# Side-chain replacements in a minibinder against a Sarcocystidae SPEF1 family protein

The target is a SPEF1 family protein from Sarcocystidae.

Target sequence: MASSASLHASFPKGASKSCVPLAPPLPGDEELAELYHWVDTIPLSRPKRNISRDFSDGVLMAELVNSCLPKMAELHNYSSANSIDKKAYNWQTLNRKVFHRLGMRLNPKDIDDIVNARPGAVERVISLFRKQVMRQTLTRTQQLIA

Starting binder sequence: MNVMEQLEALSKEFARLLPKFPEEHKEQIKQNFKKLVKLVKGADPKMQKEYLKGLRDLVKLAKLYE

Predicted starting complex, target first:
């Protein structure tokens, strides 16, 4: 895992929401299939039957983050949720406490799509999460080399 | 484990993981790894610690695509 300093690189809270880009489009079919396979290998507390519905409250996303980056998310902050508002609160907490440390920030529209279990919405964020971990790590090690 | 043993272990693990790493970034991670290995071998103990941490970070990254 990257050093704590590299994981604390972050955007200021309160940055304009209009400046936050939407998550990138879904990758091609082969990359998407690999993403699903990878998620399937990760032990999570709930079944992964419909990824859009199952990840919509953010709890499984917090668990996924911790599987990849131990102790990055404080799991007690994320309670299983059934209402749209409570699901959105979980994702906003992820945005503020976790994604911010990886140099990513979710647009409110992406959160809205995720909590409403819109097909493909959470996959875009999972793919972005892996990509941001890659970008930060490669950049940090390149800087160490320079 | 001493520095050279850490380097050998990290290099073995990285080689195992590299084939599955995304192709468009594979050369970059490979070159970063090679350069850090060279830097560890020539560095004082303080910088060796930092370069070894960089190598561990690259191995962790490759594991996300395992």

All structures and changes in binding described here are computed by a model that assesses predicted interfaces, and none is measured.

## Y65F

The replacement Y65F is predicted to be tolerated relative to the starting design, which serves as the reference until a candidate improves on it. In the binder's third helix, Y65 rests against target R130. Phenylalanine keeps that contact and reaches target M134, while binder L64 loses its packing against R130. The tyrosine hydroxyl appears dispensable, but the replacement is not carried forward.

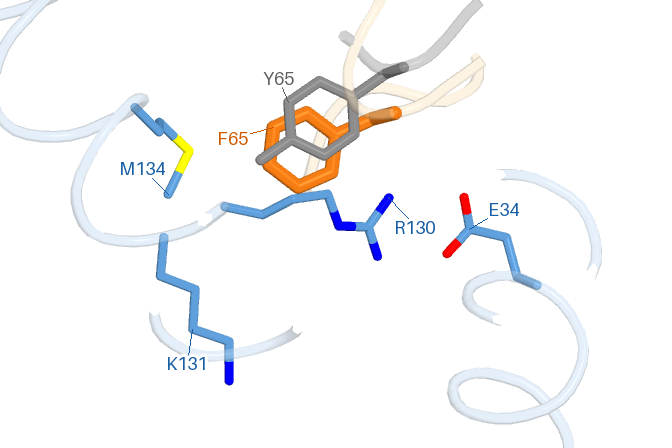
Y65F, with the old side chain in gray, the new one in orange and target E34, R130, K131 and M134 in blue. In every panel, a dashed line is a polar contact in that particular model; a bond that most other predictions lack is treated as absent in the text.

## Q28I/E50P/L58F

By the model, Q28I/E50P/L58F is far less likely to bind. In the reference, binder Q28 meets target L138, L58 meets target T141, and E50 only grazes target L144. The candidate cannot be placed reliably and is set aside. Proline may disrupt the third helix, or phenylalanine may crowd T141, but these effects cannot be separated from each other or from Q28I.

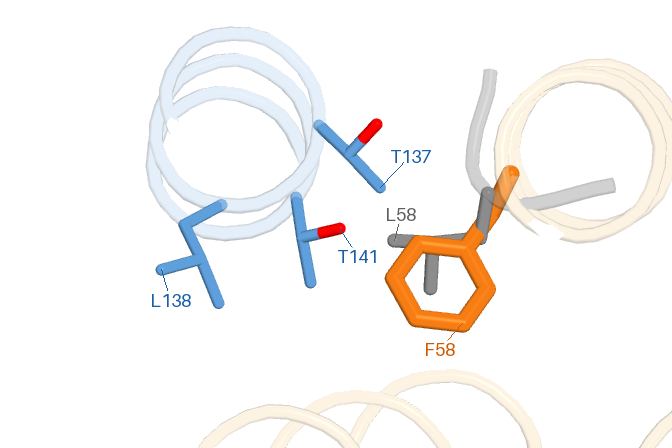
L58F beside target T137, L138 and T141.

## I29K

I29K is predicted to be severely damaging. The isoleucine, in the binder's second helix, lies against target L138, and with lysine there the model finds no dependable arrangement of the complex. A likely reason is the cost of burying a charged group against a leucine. The reference keeps I29.

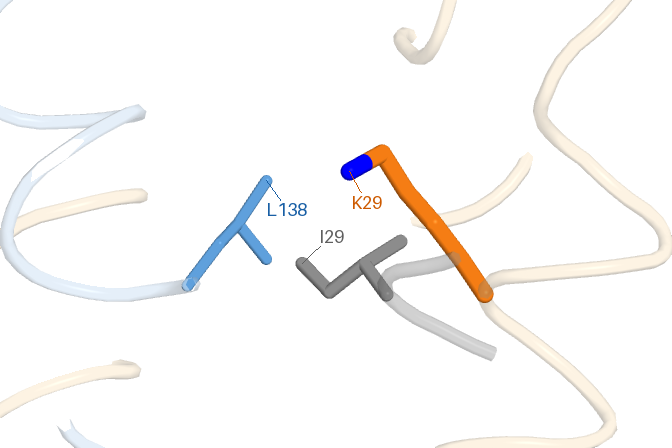
I29K near target L138, with the candidate laid onto the reference pose.

## N2S/L36A/Y65F

Predicted binding is weaker for N2S/L36A/Y65F, which is not retained. Binder position 2 has no stable contact before or after. L36 fits against target T141, L144 and I145, whereas alanine only brushes L144 and I145. The binder shifts: its F65 extends to target W38, V133 and M134, but its N32 loses a hydrogen bond to the backbone of target L138, and its F21 and H25 leave M134. Since Y65F alone is tolerated, the lost bulk at position 36 is the likeliest cause.

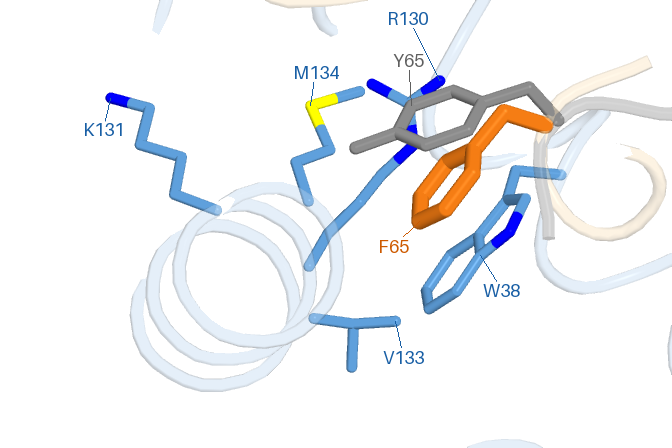
Y65F among target W38, R130, K131, V133 and M134.

## F21L/I29F

The pair F21L/I29F is expected to hurt, so the reference stands. Binder F21 contacts target M134 from a loop, and leucine hardly reaches it. F29 adds M134 to its contact with target L138, while binder L61 loses L138. Moving the aromatic ring from the loop to the helix may disturb the local fit, although neither replacement is tested alone.

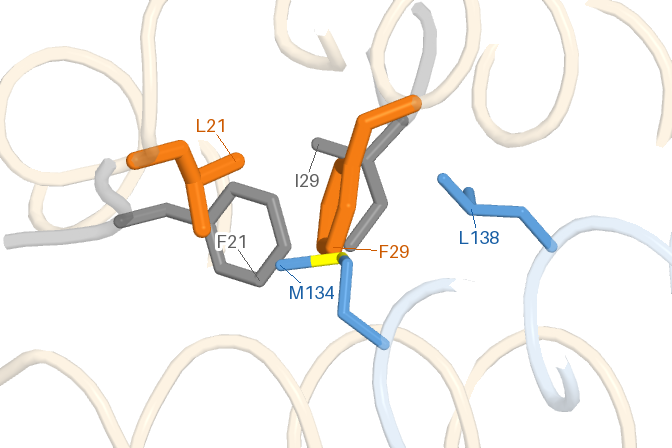
I29F and F21L with target M134 and L138.

## H25W

H25W is predicted to be harmless, with no clear gain. Histidine in the binder's second helix touches target M134 and L138, and tryptophan extends this to target R135. The site evidently has room for a large ring, yet the added contact brings no computed advantage, and the reference keeps H25.

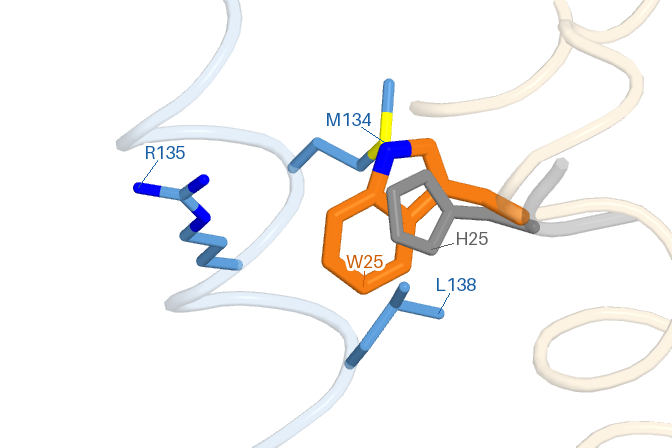
H25W alongside target M134, R135 and L138.

## L58E/L64P

With L58E/L64P, predicted binding is much weaker, and both replacements are dropped. In the reference, binder L58 touches target T141, while L64 lies against target R130 and V133 and hydrogen-bonds to R130 through its backbone. The candidate docks differently, with E58 against target L138, T141 and Q142 and P64 lacking any lasting contact. A charge at a nonpolar position and a proline within a helix could each contribute.

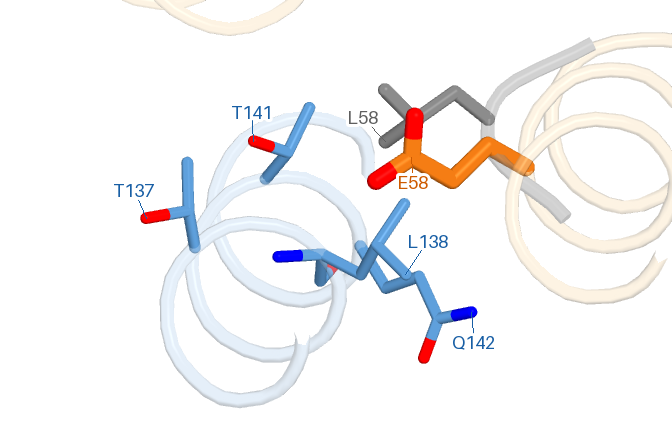
L58E with target T137, L138, T141 and Q142, the old binder laid onto the new pose.

## L58D

On its own, L58D is predicted to be very harmful and is rejected. Where leucine gives a defined contact with target T141, aspartate leaves the binder without a trustworthy placement. Its short side chain probably holds a carboxylate where water is scarce, which suggests that E58 also contributes to the preceding outcome.

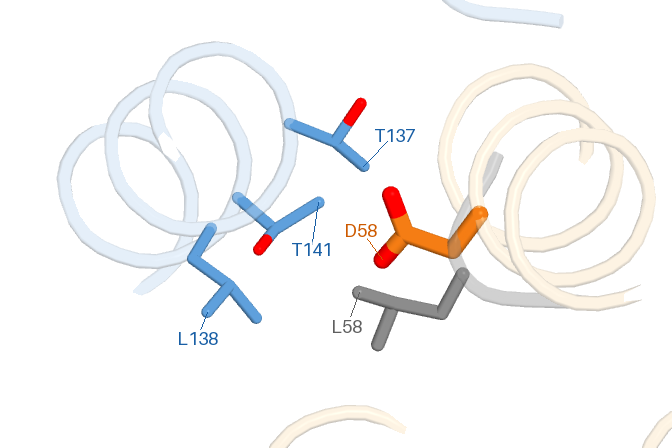
L58D laid onto the reference pose, near target T137, L138 and T141.

## L58V/L61I/L64S

The candidate L58V/L61I/L64S is about as likely to bind as the reference, by the model, and does not displace it. Binder V58 still meets target T141, and I61 keeps target V133, M134 and T137 but releases L138. S64 gives up the leucine's packing yet preserves the backbone hydrogen bond to target R130. Binder N32 also loses its bond to the L138 backbone. Aliphatic exchanges at 58 and 61 seem acceptable, though gains and losses could be cancelling.

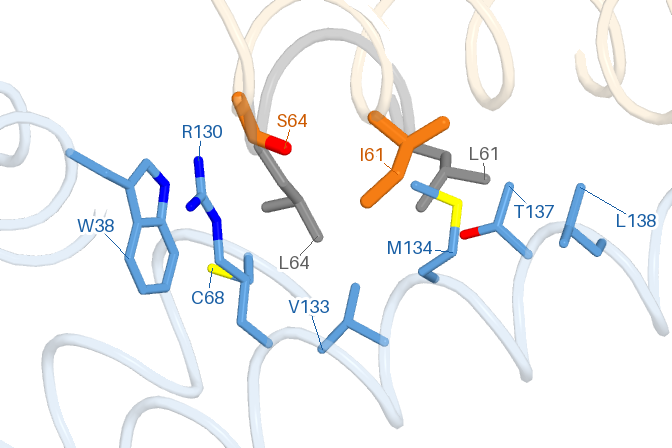
L61I and L64S with target W38, C68, R130, V133, M134, T137 and L138.

## L36Y/L64E

L36Y/L64E is expected to hurt greatly and is not kept. Binder L36 normally sits among target T141, L144 and I145, and L64 against target R130 and V133, but no credible complex emerges for this candidate. Tyrosine may be too large for the first site, and glutamate may suit V133 poorly despite the nearby arginine. Their shares in the loss are unresolved.

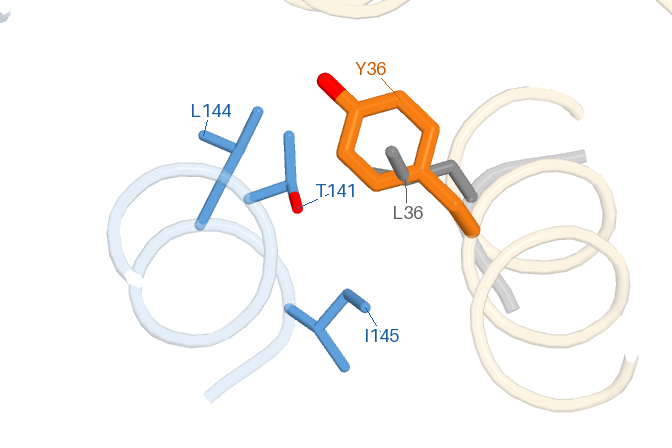
L36Y laid onto the reference pose, beside target T141, L144 and I145.

## L61V

L61V is predicted to be advantageous, and this candidate becomes the reference. Valine in the binder's third helix maintains the contacts with target V133, M134 and T137 and gives up target L138. A smaller side chain may let the helices settle together more comfortably, but the contacts alone do not explain the gain.

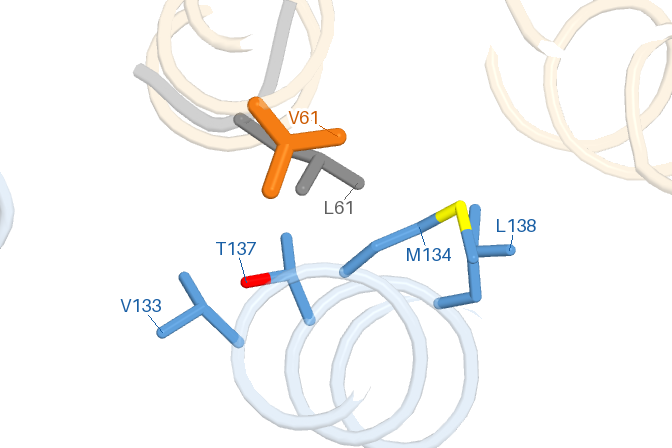
L61V facing target V133, M134, T137 and L138.

## L58R

Added to the new reference, L58R makes binding far less likely in the model. The leucine's contact with target T141 gives way to a complex of uncertain geometry, so L58 stays. With aspartate and arginine each damaging alone, and valine accepted in combination, this position appears to need a nonpolar side chain and to reject charge of either sign.

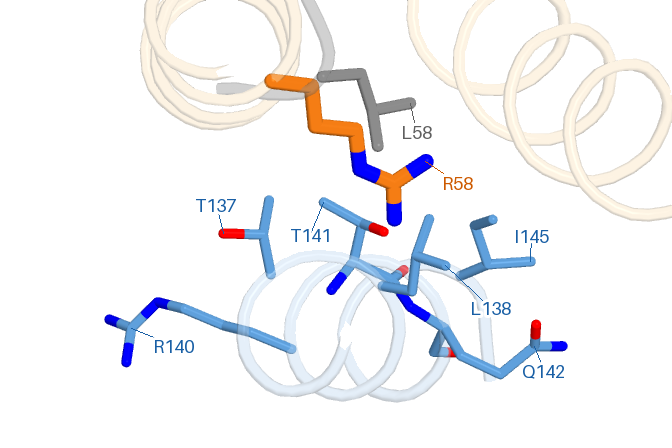
L58R laid onto the reference pose, among target T137, L138, R140, T141, Q142 and I145.

## K60I/V61T

Predicted binding is essentially unchanged by K60I/V61T, and the reference remains. Binder position 60 stays peripheral, skimming target C68 and P70 as lysine and C68 and L69 as isoleucine. T61 keeps target M134 and T137, loses V133 and forms a hydrogen bond to T137, while binder Y65 loses M134. Threonine resembles valine in shape, and the new bond may offset the cost of burying its hydroxyl.

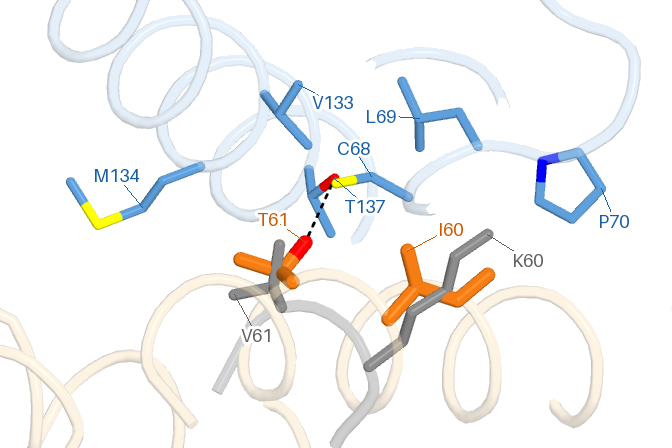
V61T and K60I with target C68, L69, P70, V133, M134 and T137.

## K35M

K35M is predicted to be damaging and is not adopted. Lysine in the binder's second helix leans on target I145. With methionine the binder takes a different orientation, in which residue 35 makes only a glancing contact with target C68. A polar tip here may help to specify how the binder docks, even though its neighbour on the target is hydrophobic.

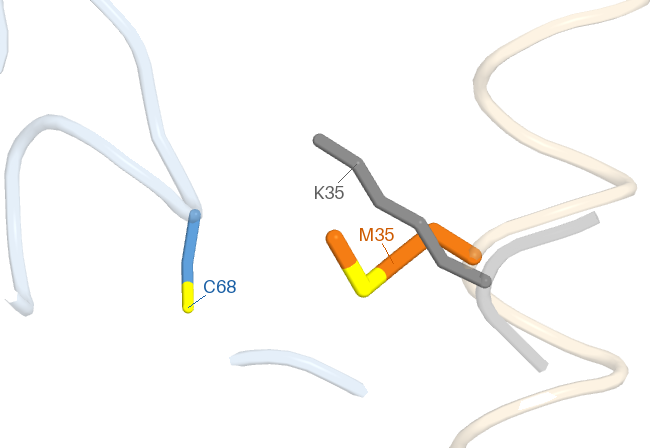
K35M near target C68, with the old binder laid onto the new pose.

## Q28M/L36E

The model predicts much weaker binding for Q28M/L36E, leaving the reference in place. Binder Q28 ordinarily adjoins target L138, and L36 adjoins target T141, L144 and I145, but the candidate has no well-defined bound position. A carboxylate in that largely nonpolar patch is a plausible cause. Every candidate that alters L36 fares worse, although each also carries other replacements.

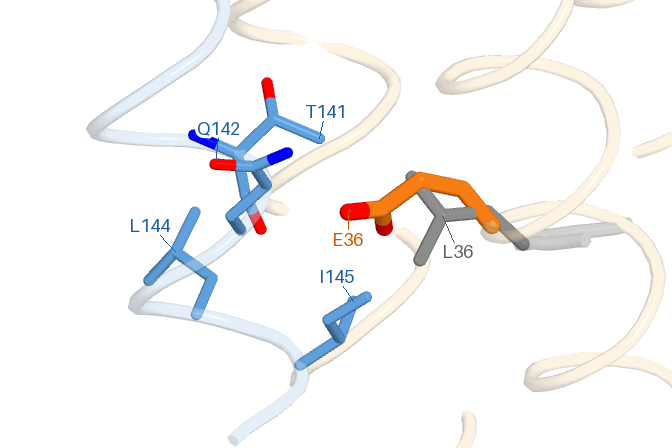
L36E with target T141, Q142, L144 and I145.

## H25F/K34E

H25F/K34E is expected to help, and both replacements join L61V in the reference. Binder F25 retains target M134 and L138 and adds target K131 and R135, whose long aliphatic stems can support a ring. Binder residue 34 has no persistent contact in either form. Elsewhere, binder E24 gains a salt bridge with K131, and Q28 a hydrogen bond to target Q142. Phenylalanine is the more obvious contributor, but H25W adds contact without benefit, and an indirect effect of the charge reversal remains possible.

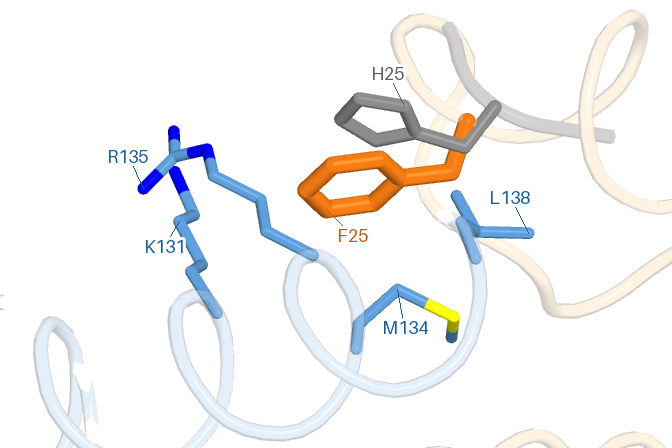
H25F among target K131, M134, R135 and L138.

## I29L/K35Q/L64M

Predicted binding is stronger with I29L/K35Q/L64M, which becomes the reference. Binder L29 covers target M134 and L138 as isoleucine does, and Q35 preserves the contact with target I145 while remaining polar. M64 keeps target W38, R130 and V133 and the backbone hydrogen bond to R130, but loses the bond to W38 and the contact with target C68. Binder K53 also approaches the like-charged target R140. These contacts offer no clear reason for the gain, which may reflect subtler fit and cannot be assigned to one replacement.

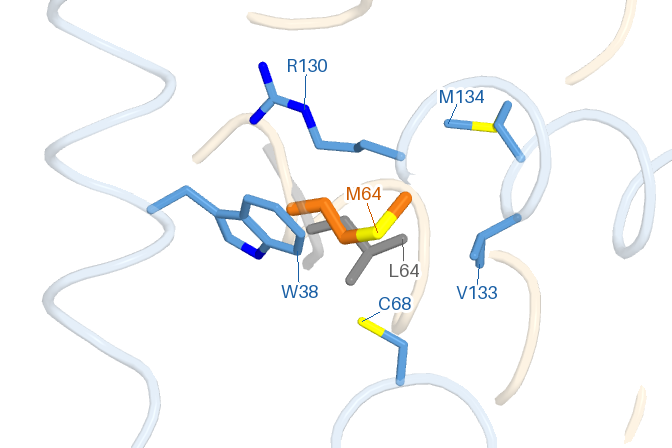
L64M with target W38, C68, R130, V133 and M134.

## E24D

E24D is predicted to be tolerated, without improving on the reference, so E24 is kept. In the reference, this second-helix glutamate now forms its salt bridge with target R135. Aspartate, shorter by one methylene group, makes no consistent contact. The bridge therefore seems to contribute little, as is common for ion pairs exposed to water.

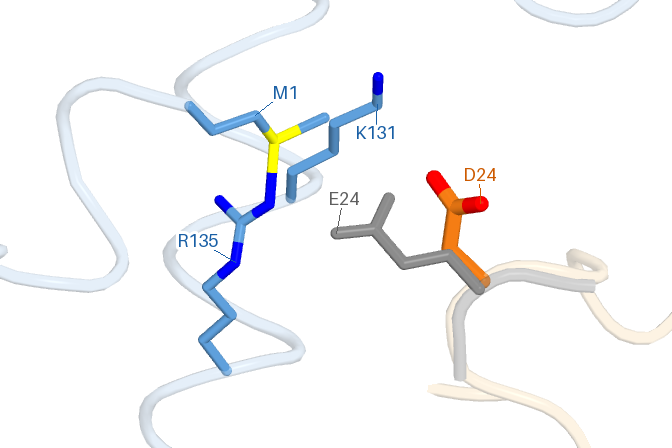
E24D with target M1, K131 and R135.

## H25F/I29L/K34E/K35Q/L61V/L64M

The best design of the series carries H25F/I29L/K34E/K35Q/L61V/L64M. By the model it is far more likely to bind than the starting design, and its interface is predicted with confidence.

Final binder sequence: MNVMEQLEALSKEFARLLPKFPEEFKEQLKQNFEQLVKLVKGADPKMQKEYLKGLRDLVKVAKMYE

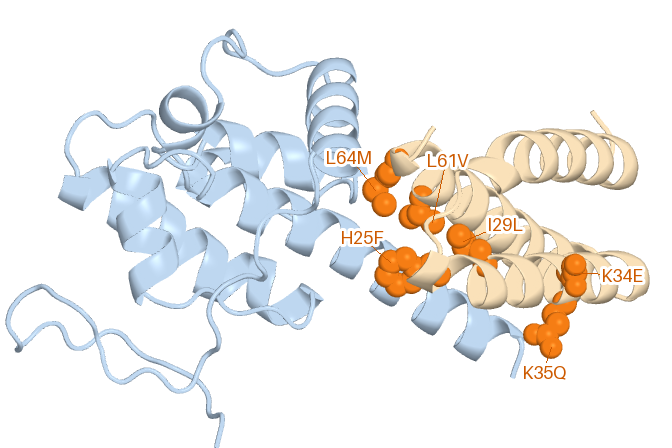
The whole final complex, with the target in pale blue, the binder in pale orange and side chains that differ from the start as orange spheres.

The predictions favor a binder whose second and third helices present a mainly nonpolar face to the helical stretch of the target from R130 to I145. Around target M134, T137 and L138, they favor phenylalanine at binder position 25, an aliphatic residue such as leucine at 29 and a small branched residue at 61, where valine is the only replacement predicted to help in isolation. Around target T141, L144 and I145, they favor medium-sized aliphatic residues at binder positions 36 and 58, supported by L39 and Y51. Near target R130, binder position 65 accepts tyrosine or phenylalanine, and M64 supplies both packing and a backbone hydrogen bond.

Polar residues complete the modelled interface. Binder N32 hydrogen-bonds to target T141 and the L138 backbone, D57 pairs with target R140, and K60 bonds to the backbone of target C68. Binder position 35 appears better served by glutamine or lysine than by methionine, while the salt bridge from E24 seems optional.

The predictions argue most clearly against lysine at binder position 29 and charge of either sign at 58. Less directly, because the evidence comes from combined replacements, they disfavor proline in the third helix, aromatic bulk at 29 or 58, and a very small, bulky or charged residue at 36.